# Nanobody mutations against a phage head-tail adaptor

The target is a phage head-tail adaptor from Bacillaceae.

Target sequence: MRLTKTVYLLGEGEEVLVGWNDFGEPIYETISTKIPIQCEIEPYSSKLAENRYGIIVDVQYRLFTKPDERLKLGEKIEYKDKNYTITGVMDFDRHYEVLIKKDDA

Starting nanobody, numbered sequentially along the chain: EVQLVESGGGLVQPGGSLTLSCAASGSTSDIYRMAWYRQAPGKKRELVAGIKTDGSSYYMDSVKGRFTISRDNAKNSVYLQMNSLRAEDTAVYYCTAEYTDAWTGEIWYYWGQGTLVTVSS

Predicted structure:
């Protein structure tokens, strides 16, 4: 499966080791993160999701990704500077199909 | 939006050298900290080295004296010179950039896709 697009998985308020002080002690900061996810992405709809997967969710795009356990219901995705929420994750052995809805600005 | 592009990974023999490069592009204002993290299969991601805008740098203990991080603020680029490479240095190396969103004031950490370094005899 060829994955030619990139979206960003958004991590809110994660503690990240960012360095060490002069005494060698670790310094942690709580930082939001943007993690790139390779995918293909296509327009999709709630009607198609109901027909294909039997679920009733709000959807504007479907992603095809490699399996990635970080992709979970309710996580946030950035695509083309707009924010989306994952409303469906379907695991098919060798790939995920991920449904996302556009968030209000 | 900030995009990070890593390069310089590859296969090298123990004792060899590699230079990793990472360039930030897009809306690159106010990048404060750039760093390299690495993750080997089955292990937790670890901070390797970081550098601030003022040039102050820091390293994990196991790479001190072998790795040197440097930065070009005008190009928003960071480099990692890796010398005296060992088998335990084998990992995917990720570039990161600390960015402050000009609209919200939020602090974000952007991650690159990673570049593979393999040290094999």
């Amino acid at each position: 499966m060829r994955l030619t697009k990139t979206v960003y998985l958004l991590g809110e308020g994660e503690e990240v080791l960012v360095g060490w002080n002069d005494f060698g002690e670790p310094i942690y900061e709580t930082i939001s993160t943007k993690i790139p996810i390779q995918c293909e992405i296509e327009p999709y709809s709630s009607k198609l999701a109901e027909n294909r997967y039997g679920i009733i969710v709000d959807v504007q795009y479907r992603l095809f990704t490699k399996p990635d356990e970080r992709l979970k219901l309710g996580e946030k995705i950035e695509y083309k500077d707009k924010n989306y929420t994952i409303t469906g994750v379907m695991d098919f052995d060798r790939h995920y199909e991920v449904l996302i809805k556009k968030d209000d600005a | 939006e900030v995009q990070l592009v890593e390069s310089g990974g590859g296969l090298v023999q123990p004792g060899g050298s590699l230079t990793l490069s990472c360039a930030a592009s897009g809306s690159t204002s106010d990048i404060y900290r750039m760093a390299w993290y690495r993750q080997a299969p089955g292990k937790k991601r670890e901070l390797v080295a970081g550098i601030k805008t003022d040039g102050s740098s820091y390293y994990m203990d196991s790479v001190k004296g072998r790795f040197t991080i440097s930065r070009d603020n005008a190009k928003n680029s960071v480099y990692l010179q890796m010398n005296s490479l060992r088998a335990e240095d084998t990992a995917v190396y990720y570039c990161t950039a600390e960015y402050t969103d000009a609209w919200t004031g939020e602090i974000w950490y952007y991650w690159g896709q990673g570049t593979l370094v393999t040290v094999s005899s």

All structures and binding effects here are computed rather than measured, so they may be mistaken.

## CDR3 and the target stretch from E29 to K34

Problem: In round 1, what does W108S do to the binder's CDR3 loop?

Solution: It ranks worse, and the starting design remains the template, the best design so far on which each mutation is made. Binder W108 rests against target L10, S32, T33 and K34. Serine probably cannot replace that broad ring surface, though the model finds no reliable pose to show this.

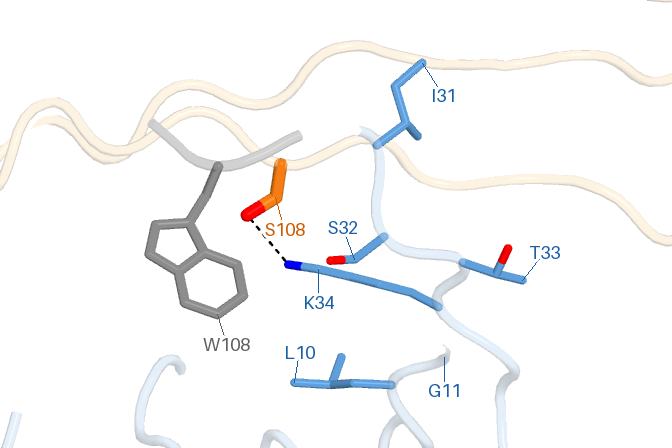
W108S, with the old side chain in gray, the new one in orange, and target L10, G11 and I31 to K34 in blue. Only one of the repeated predictions is pictured each time, with dashes for its possible hydrogen bonds; a bond that most other predictions lack is treated as absent in the text.

Problem: Round 2 removes a hydroxyl from CDR3 with Y110F. How does it fare?

Solution: The result is a predicted loss. Binder Y110 lies against target K34 and hydrogen-bonds to it. Phenylalanine keeps the ring but cannot make that bond, which suggests that the hydroxyl matters, although the variant's placement is uncertain.

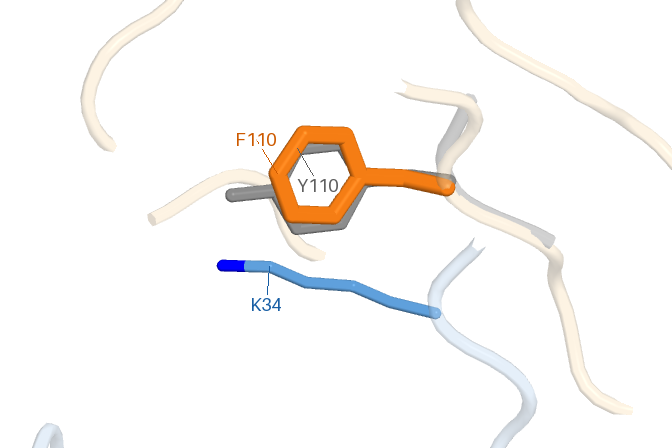
Y110F, laid onto the template's pose beside target K34.

Problem: What happens in round 3, when I107R puts a positive charge in CDR3?

Solution: The variant is more likely to bind, by the model, and becomes the template. Binder I107 touches target I31 and shares a backbone hydrogen bond with target S32. Arginine loses that bond, keeps the I31 contact and forms a salt bridge with target E29.

Nearby, binder R33 gives up its own bridge to E29 and bonds to the backbone of target V18. Binder R45 pairs with target E14, binder K52 meets target W20, and binder L47 leaves target V18 and W20. The gain may reflect both the new charge pair and this rearrangement.

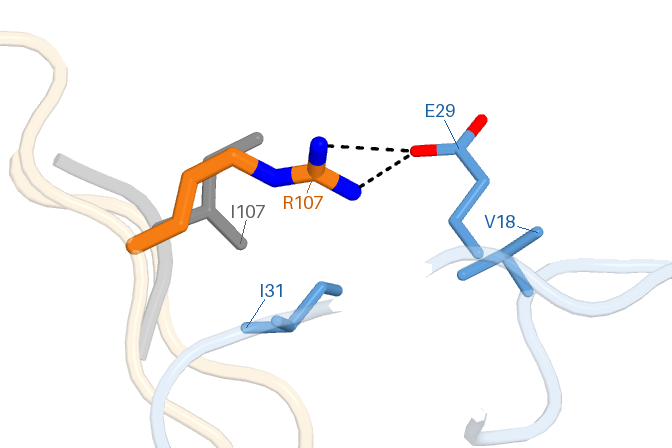
I107R beside target V18, E29 and I31.

Problem: How does an aromatic ring do at the same position, with R107F in round 4?

Solution: It ranks far worse. Phenylalanine cannot form the salt bridge that binder R107 makes with target E29, and its rigid ring may fit poorly beside target I31. No dependable pose is available to check either idea.

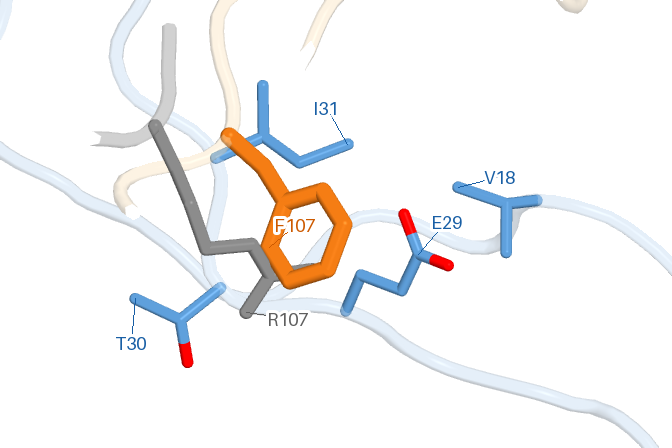
R107F with target V18, E29, T30 and I31.

Problem: Round 5 tries W108L, a smaller hydrophobic side chain. What is the effect?

Solution: The calculation strongly disfavors it. The binder tryptophan spans target L10 and S32 to K34, whereas the leucine variant cannot be placed with confidence. Hydrophobicity alone seems insufficient here.

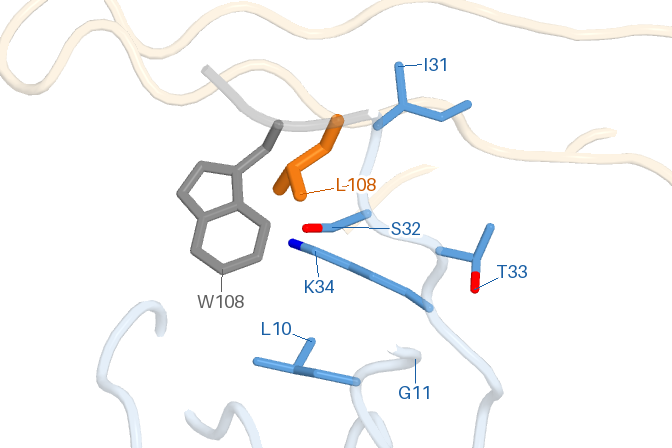
W108L near target L10, G11 and I31 to K34.

Problem: Where does R107V, with its short, branched side chain, rank in round 6?

Solution: It ranks worse than the template. Valine behaves like the original isoleucine, touching target I31 and restoring the backbone bond with target S32. The bridge to target E29 passes back to binder R33, and the other shifts of round 3 reverse too. This supports the idea that arginine's charge and reach set up the preferred arrangement.

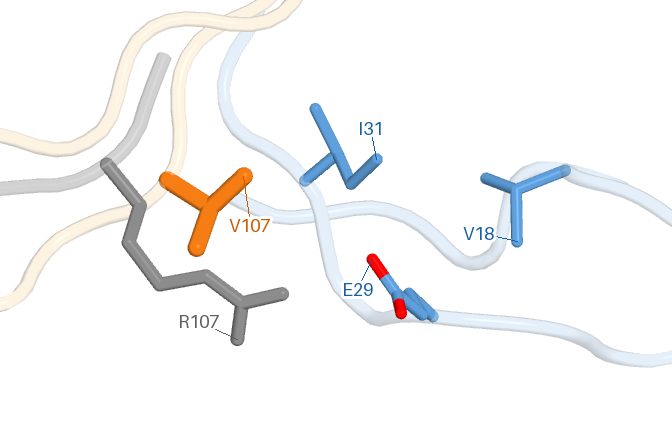
R107V next to target V18, E29 and I31.

Problem: What does the small, polar threonine of W108T do in round 7?

Solution: It makes the design less likely to bind, by the model. Threonine still touches target K34 but misses L10, S32 and T33, and the pose shifts. Binder L47 regains target V18 and W20, and binder Y58 replaces R33 in bonding to the V18 backbone. Binder R45 and K52 lose their partners, target E14 and W20. The tryptophan may therefore help position the whole nanobody.

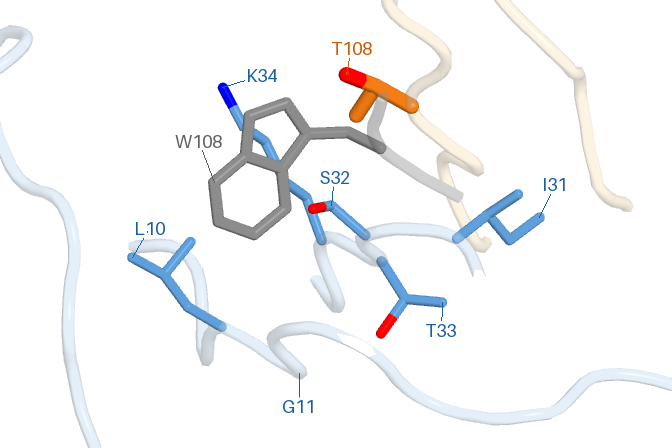
W108T with target L10, G11 and I31 to K34.

## CDR2 near target W20, and CDR3 near target K34

Problem: Round 8 places a large ring in CDR2 with K52W. How does it compare?

Solution: The predicted loss is large. Binder K52 lies against target W20, and with tryptophan in its place the model settles on no trustworthy pose. A bulky, rigid side chain probably lacks room where a flexible lysine can adjust.

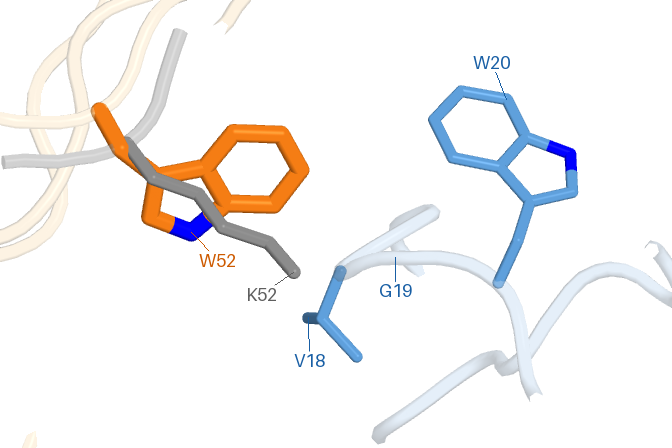
K52W beside target V18, G19 and W20.

Problem: In round 9, what comes of W108E, which puts an acid near target K34?

Solution: The variant ranks far worse. Glutamate could in principle pair with lysine, but no reliable pose emerges. Losing the ring that covers target L10 and S32 to K34 likely outweighs any charge attraction.

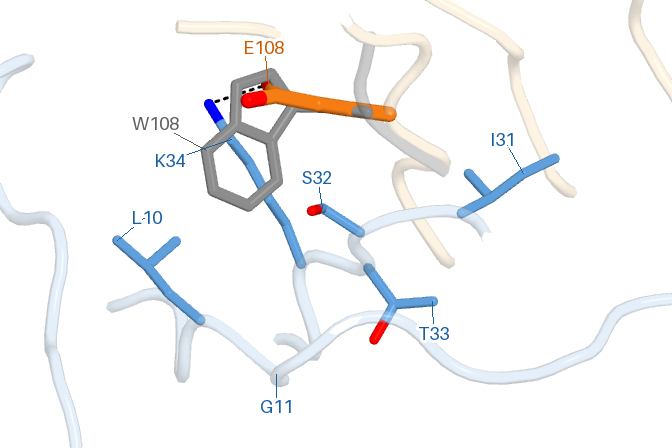
W108E near target L10, G11 and I31 to K34.

Problem: What if a CDR2 side chain is removed altogether, with K52G in round 10?

Solution: The calculation favors it, and G52 joins R107 in the template. The lysine's packing against target W20 dwindles to a marginal contact, and binder E98 loses touch with target I31. These losses do not explain the gain. Taken with K52W, the result suggests that bulk at binder position 52 is unwelcome.

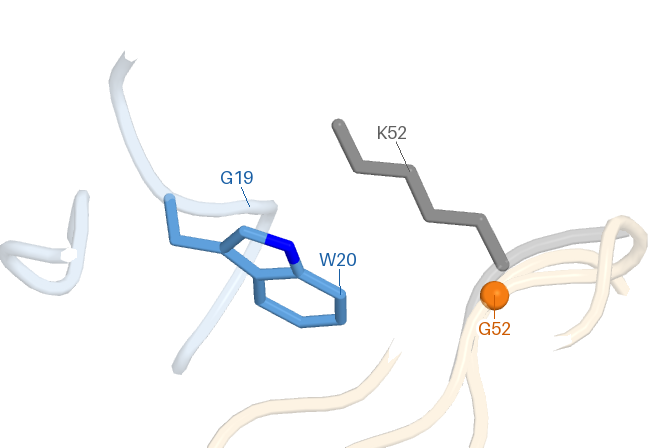
K52G with target G19 and W20.

Problem: Round 11 enlarges another CDR2 residue through S57F. What follows?

Solution: The ranking is essentially unchanged, and the template keeps serine. Binder S57 only grazes target W20, and phenylalanine does the same. Binder E98 picks up a contact with target V18, but the new ring itself appears to find little to cover.

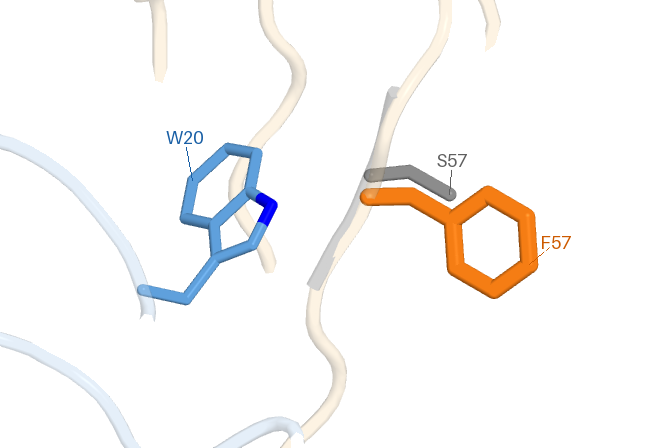
S57F beside target W20.

Problem: How does Y110S, which keeps a hydroxyl in CDR3 but drops the ring, perform in round 12?

Solution: By the model, it is much less likely to bind. Binder Y110 offers target K34 both a packing surface and a hydrogen bond, and serine is probably too short for either. Its pose is uncertain, but together with Y110F it suggests that ring and hydroxyl both count.

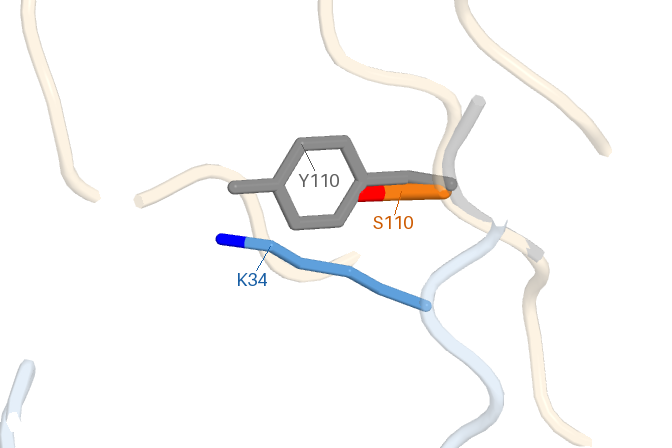
Y110S, laid onto the template's pose next to target K34.

Problem: Round 13 swaps an aromatic CDR2 residue for an aliphatic one. What does Y58I change?

Solution: It ranks about level with the template and is not carried forward. Binder Y58 contacts target W20 and P26, while isoleucine reaches those plus G24 and E25. Elsewhere, binder E1 leaves target Y8 and binder L47 leaves target Y28, so gains and losses may cancel.

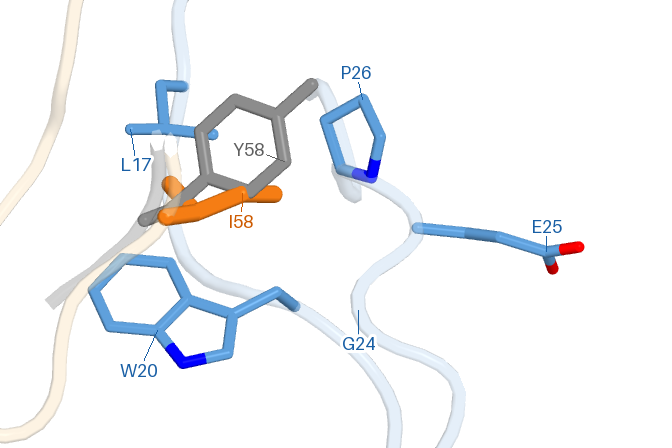
Y58I among target L17, W20, G24, E25 and P26.

Problem: What does the extra methyl group of S57T do in round 14?

Solution: It brings a predicted loss. Serine's faint contact with target W20 gives way to no steady contact at all. Binder R33 moves from the backbone of target V18 to target E29, binder R45 loses target E14, and binder L47 trades target Y28 for V18 and W20. Since the larger phenylalanine is tolerated, the cause may be threonine's branching close to the backbone.

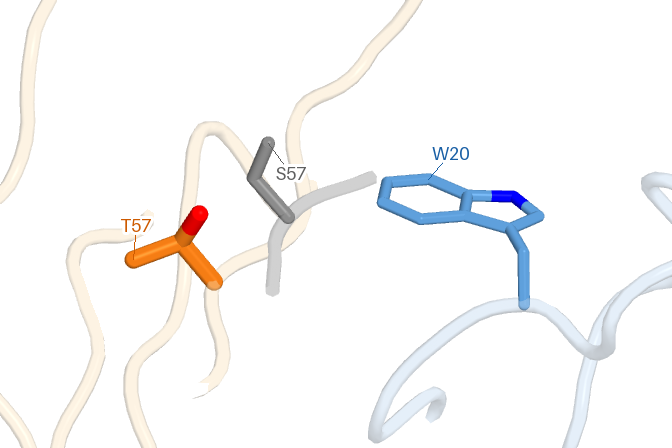
S57T near target W20.

## CDR1 and the neighboring loops

Problem: In round 15, R33L replaces a charged CDR1 residue with a hydrophobic one. How does it rank?

Solution: It ranks better, so the template now carries L33, G52 and R107. Binder R33 lies against target V18 and G19 and bonds to the V18 backbone. Leucine gives up that bond and nestles against target L17, V18 and W20, a nonpolar patch that plausibly suits it better than a charge.

Other binder residues gain contacts as well. E98 meets target V18, Y109 bonds to the backbone of target L17, and W111 reaches target I35.

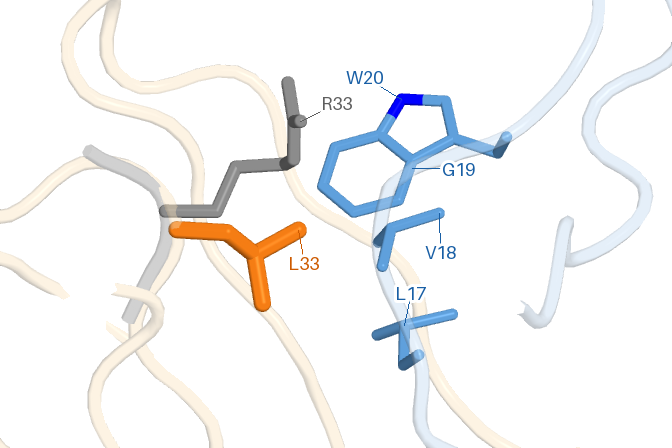
R33L beside target L17, V18, G19 and W20.

Problem: Round 16 adds a leucine in CDR2 near the same patch. What is the outcome of G50L?

Solution: It is heavily disfavored by the calculation. Binder G50 scarcely reaches target L17 and W20. Leucine contacts both, but binder L33 loses them, and binder Y37 loses its hydrogen bond to the L17 backbone. The added bulk seems to displace its neighbors, at a cost that a new bond between binder Q113 and target Q38 does not repay.

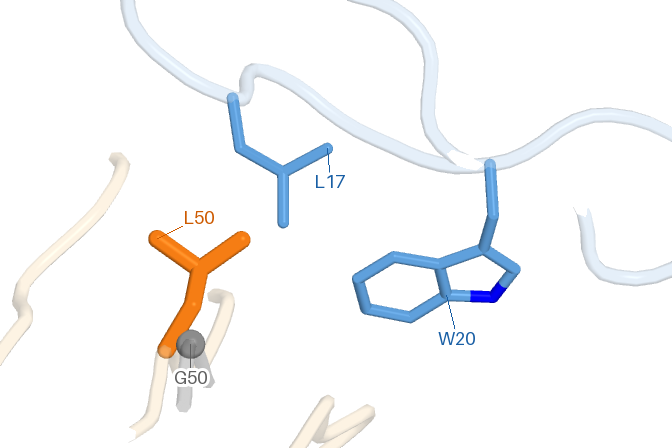
G50L with target L17 and W20.

Problem: What happens when W108A trims the CDR3 tryptophan to a methyl group in round 17?

Solution: The design ranks worse. Alanine retains target K34 but gives up L10, S32 and T33, and binder W111 loses target I35. New contacts from binder E1 to target D81 and from binder Y110 to target Y8 apparently fail to make up for the missing ring.

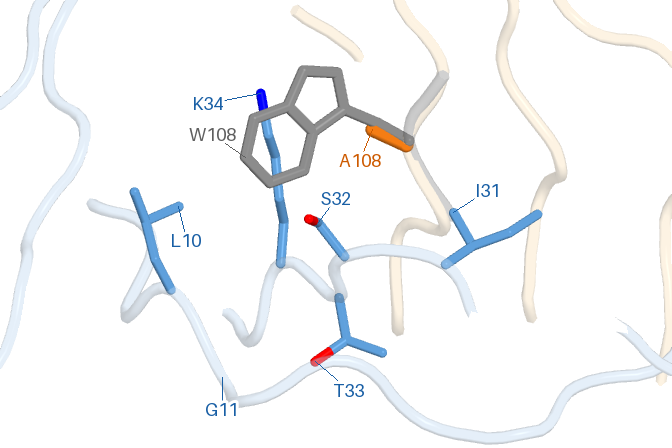
W108A near target L10, G11 and I31 to K34.

Problem: How does W108T fare in round 18, on a template that now includes L33 and G52?

Solution: Here it gives a large predicted loss. As in round 7, threonine keeps only target K34 out of the tryptophan's partners, which again points to lost packing. The contacts do not explain why the penalty is steeper this time.

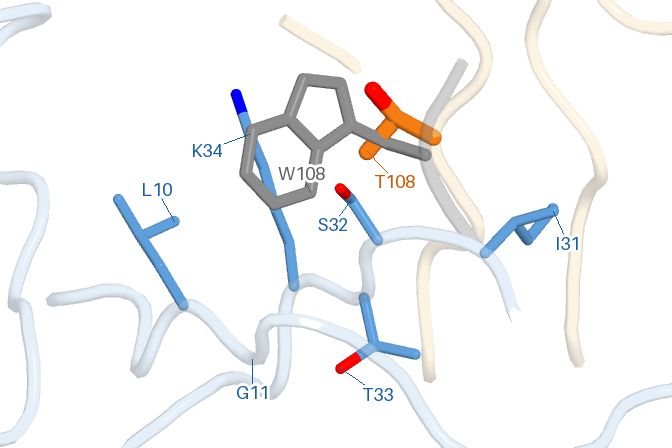
W108T beside target L10, G11 and I31 to K34.

Problem: Round 19 makes the CDR1 leucine aromatic with L33F. What does the model make of it?

Solution: It judges the variant less likely to bind, and leucine stays. Phenylalanine keeps target L17, V18 and W20 and adds G19, while binder S56 also meets W20. However, binder L47 loses target Y28 and binder E98 loses target V18. The ring may cover more of the patch while disturbing the fit around it.

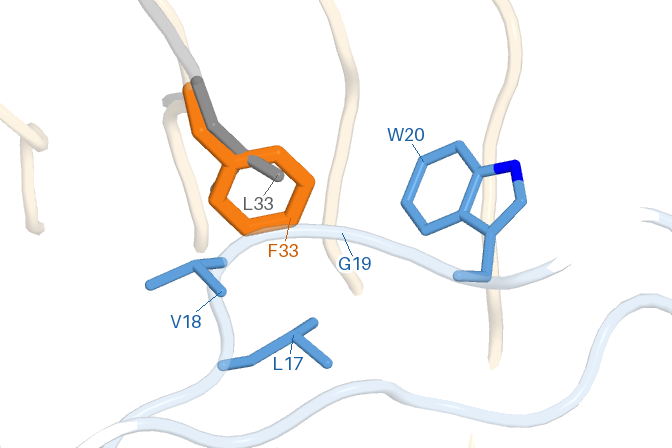
L33F with target L17, V18, G19 and W20.

## The interface as a whole

The best design is R33L+K52G+I107R. It ranks far better than the start, and its interface is predicted with confidence.

Final sequence: EVQLVESGGGLVQPGGSLTLSCAASGSTSDIYLMAWYRQAPGKKRELVAGIGTDGSSYYMDSVKGRFTISRDNAKNSVYLQMNSLRAEDTAVYYCTAEYTDAWTGERWYYWGQGTLVTVSS

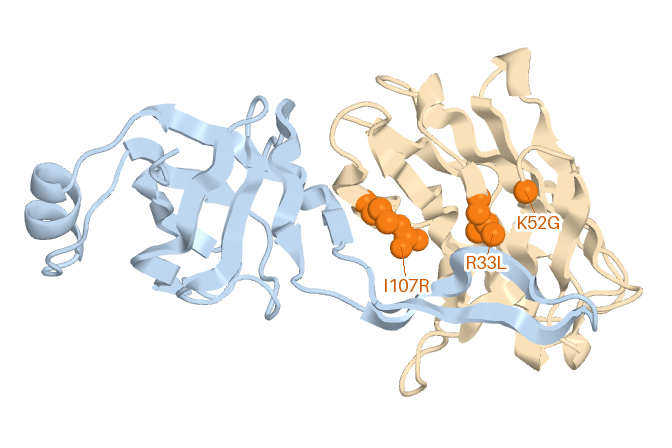
The final complex, with the target in pale blue, the binder in pale orange and the side chains that differ from the start as orange spheres.

The predictions favor a binder that runs alongside target S32 to K34, with backbone hydrogen bonds from binder Y109 and W111. Around this pairing, they prefer arginine at binder position 107 to reach target E29, tryptophan at 108 to cover target L10 and S32 to K34, and tyrosine at 110 to give target K34 both a ring and a hydroxyl.

At the target's L17, V18 and W20 patch, they favor a medium-sized aliphatic leucine at binder position 33, with glycines at 50 and 52 that probably leave it room. Binder position 58 accepts tyrosine or isoleucine, and 57 accepts serine or phenylalanine. The modelled framework also contributes, with binder Y37 bonding to the backbone of target L17 and binder R45 pairing with target E14, though no mutation tests these.

The changes to avoid, by the model, are shrinking W108, stripping Y110 of its ring or hydroxyl, making 107 hydrophobic, adding bulk at 50 or 52, putting threonine at 57, and enlarging L33 to phenylalanine.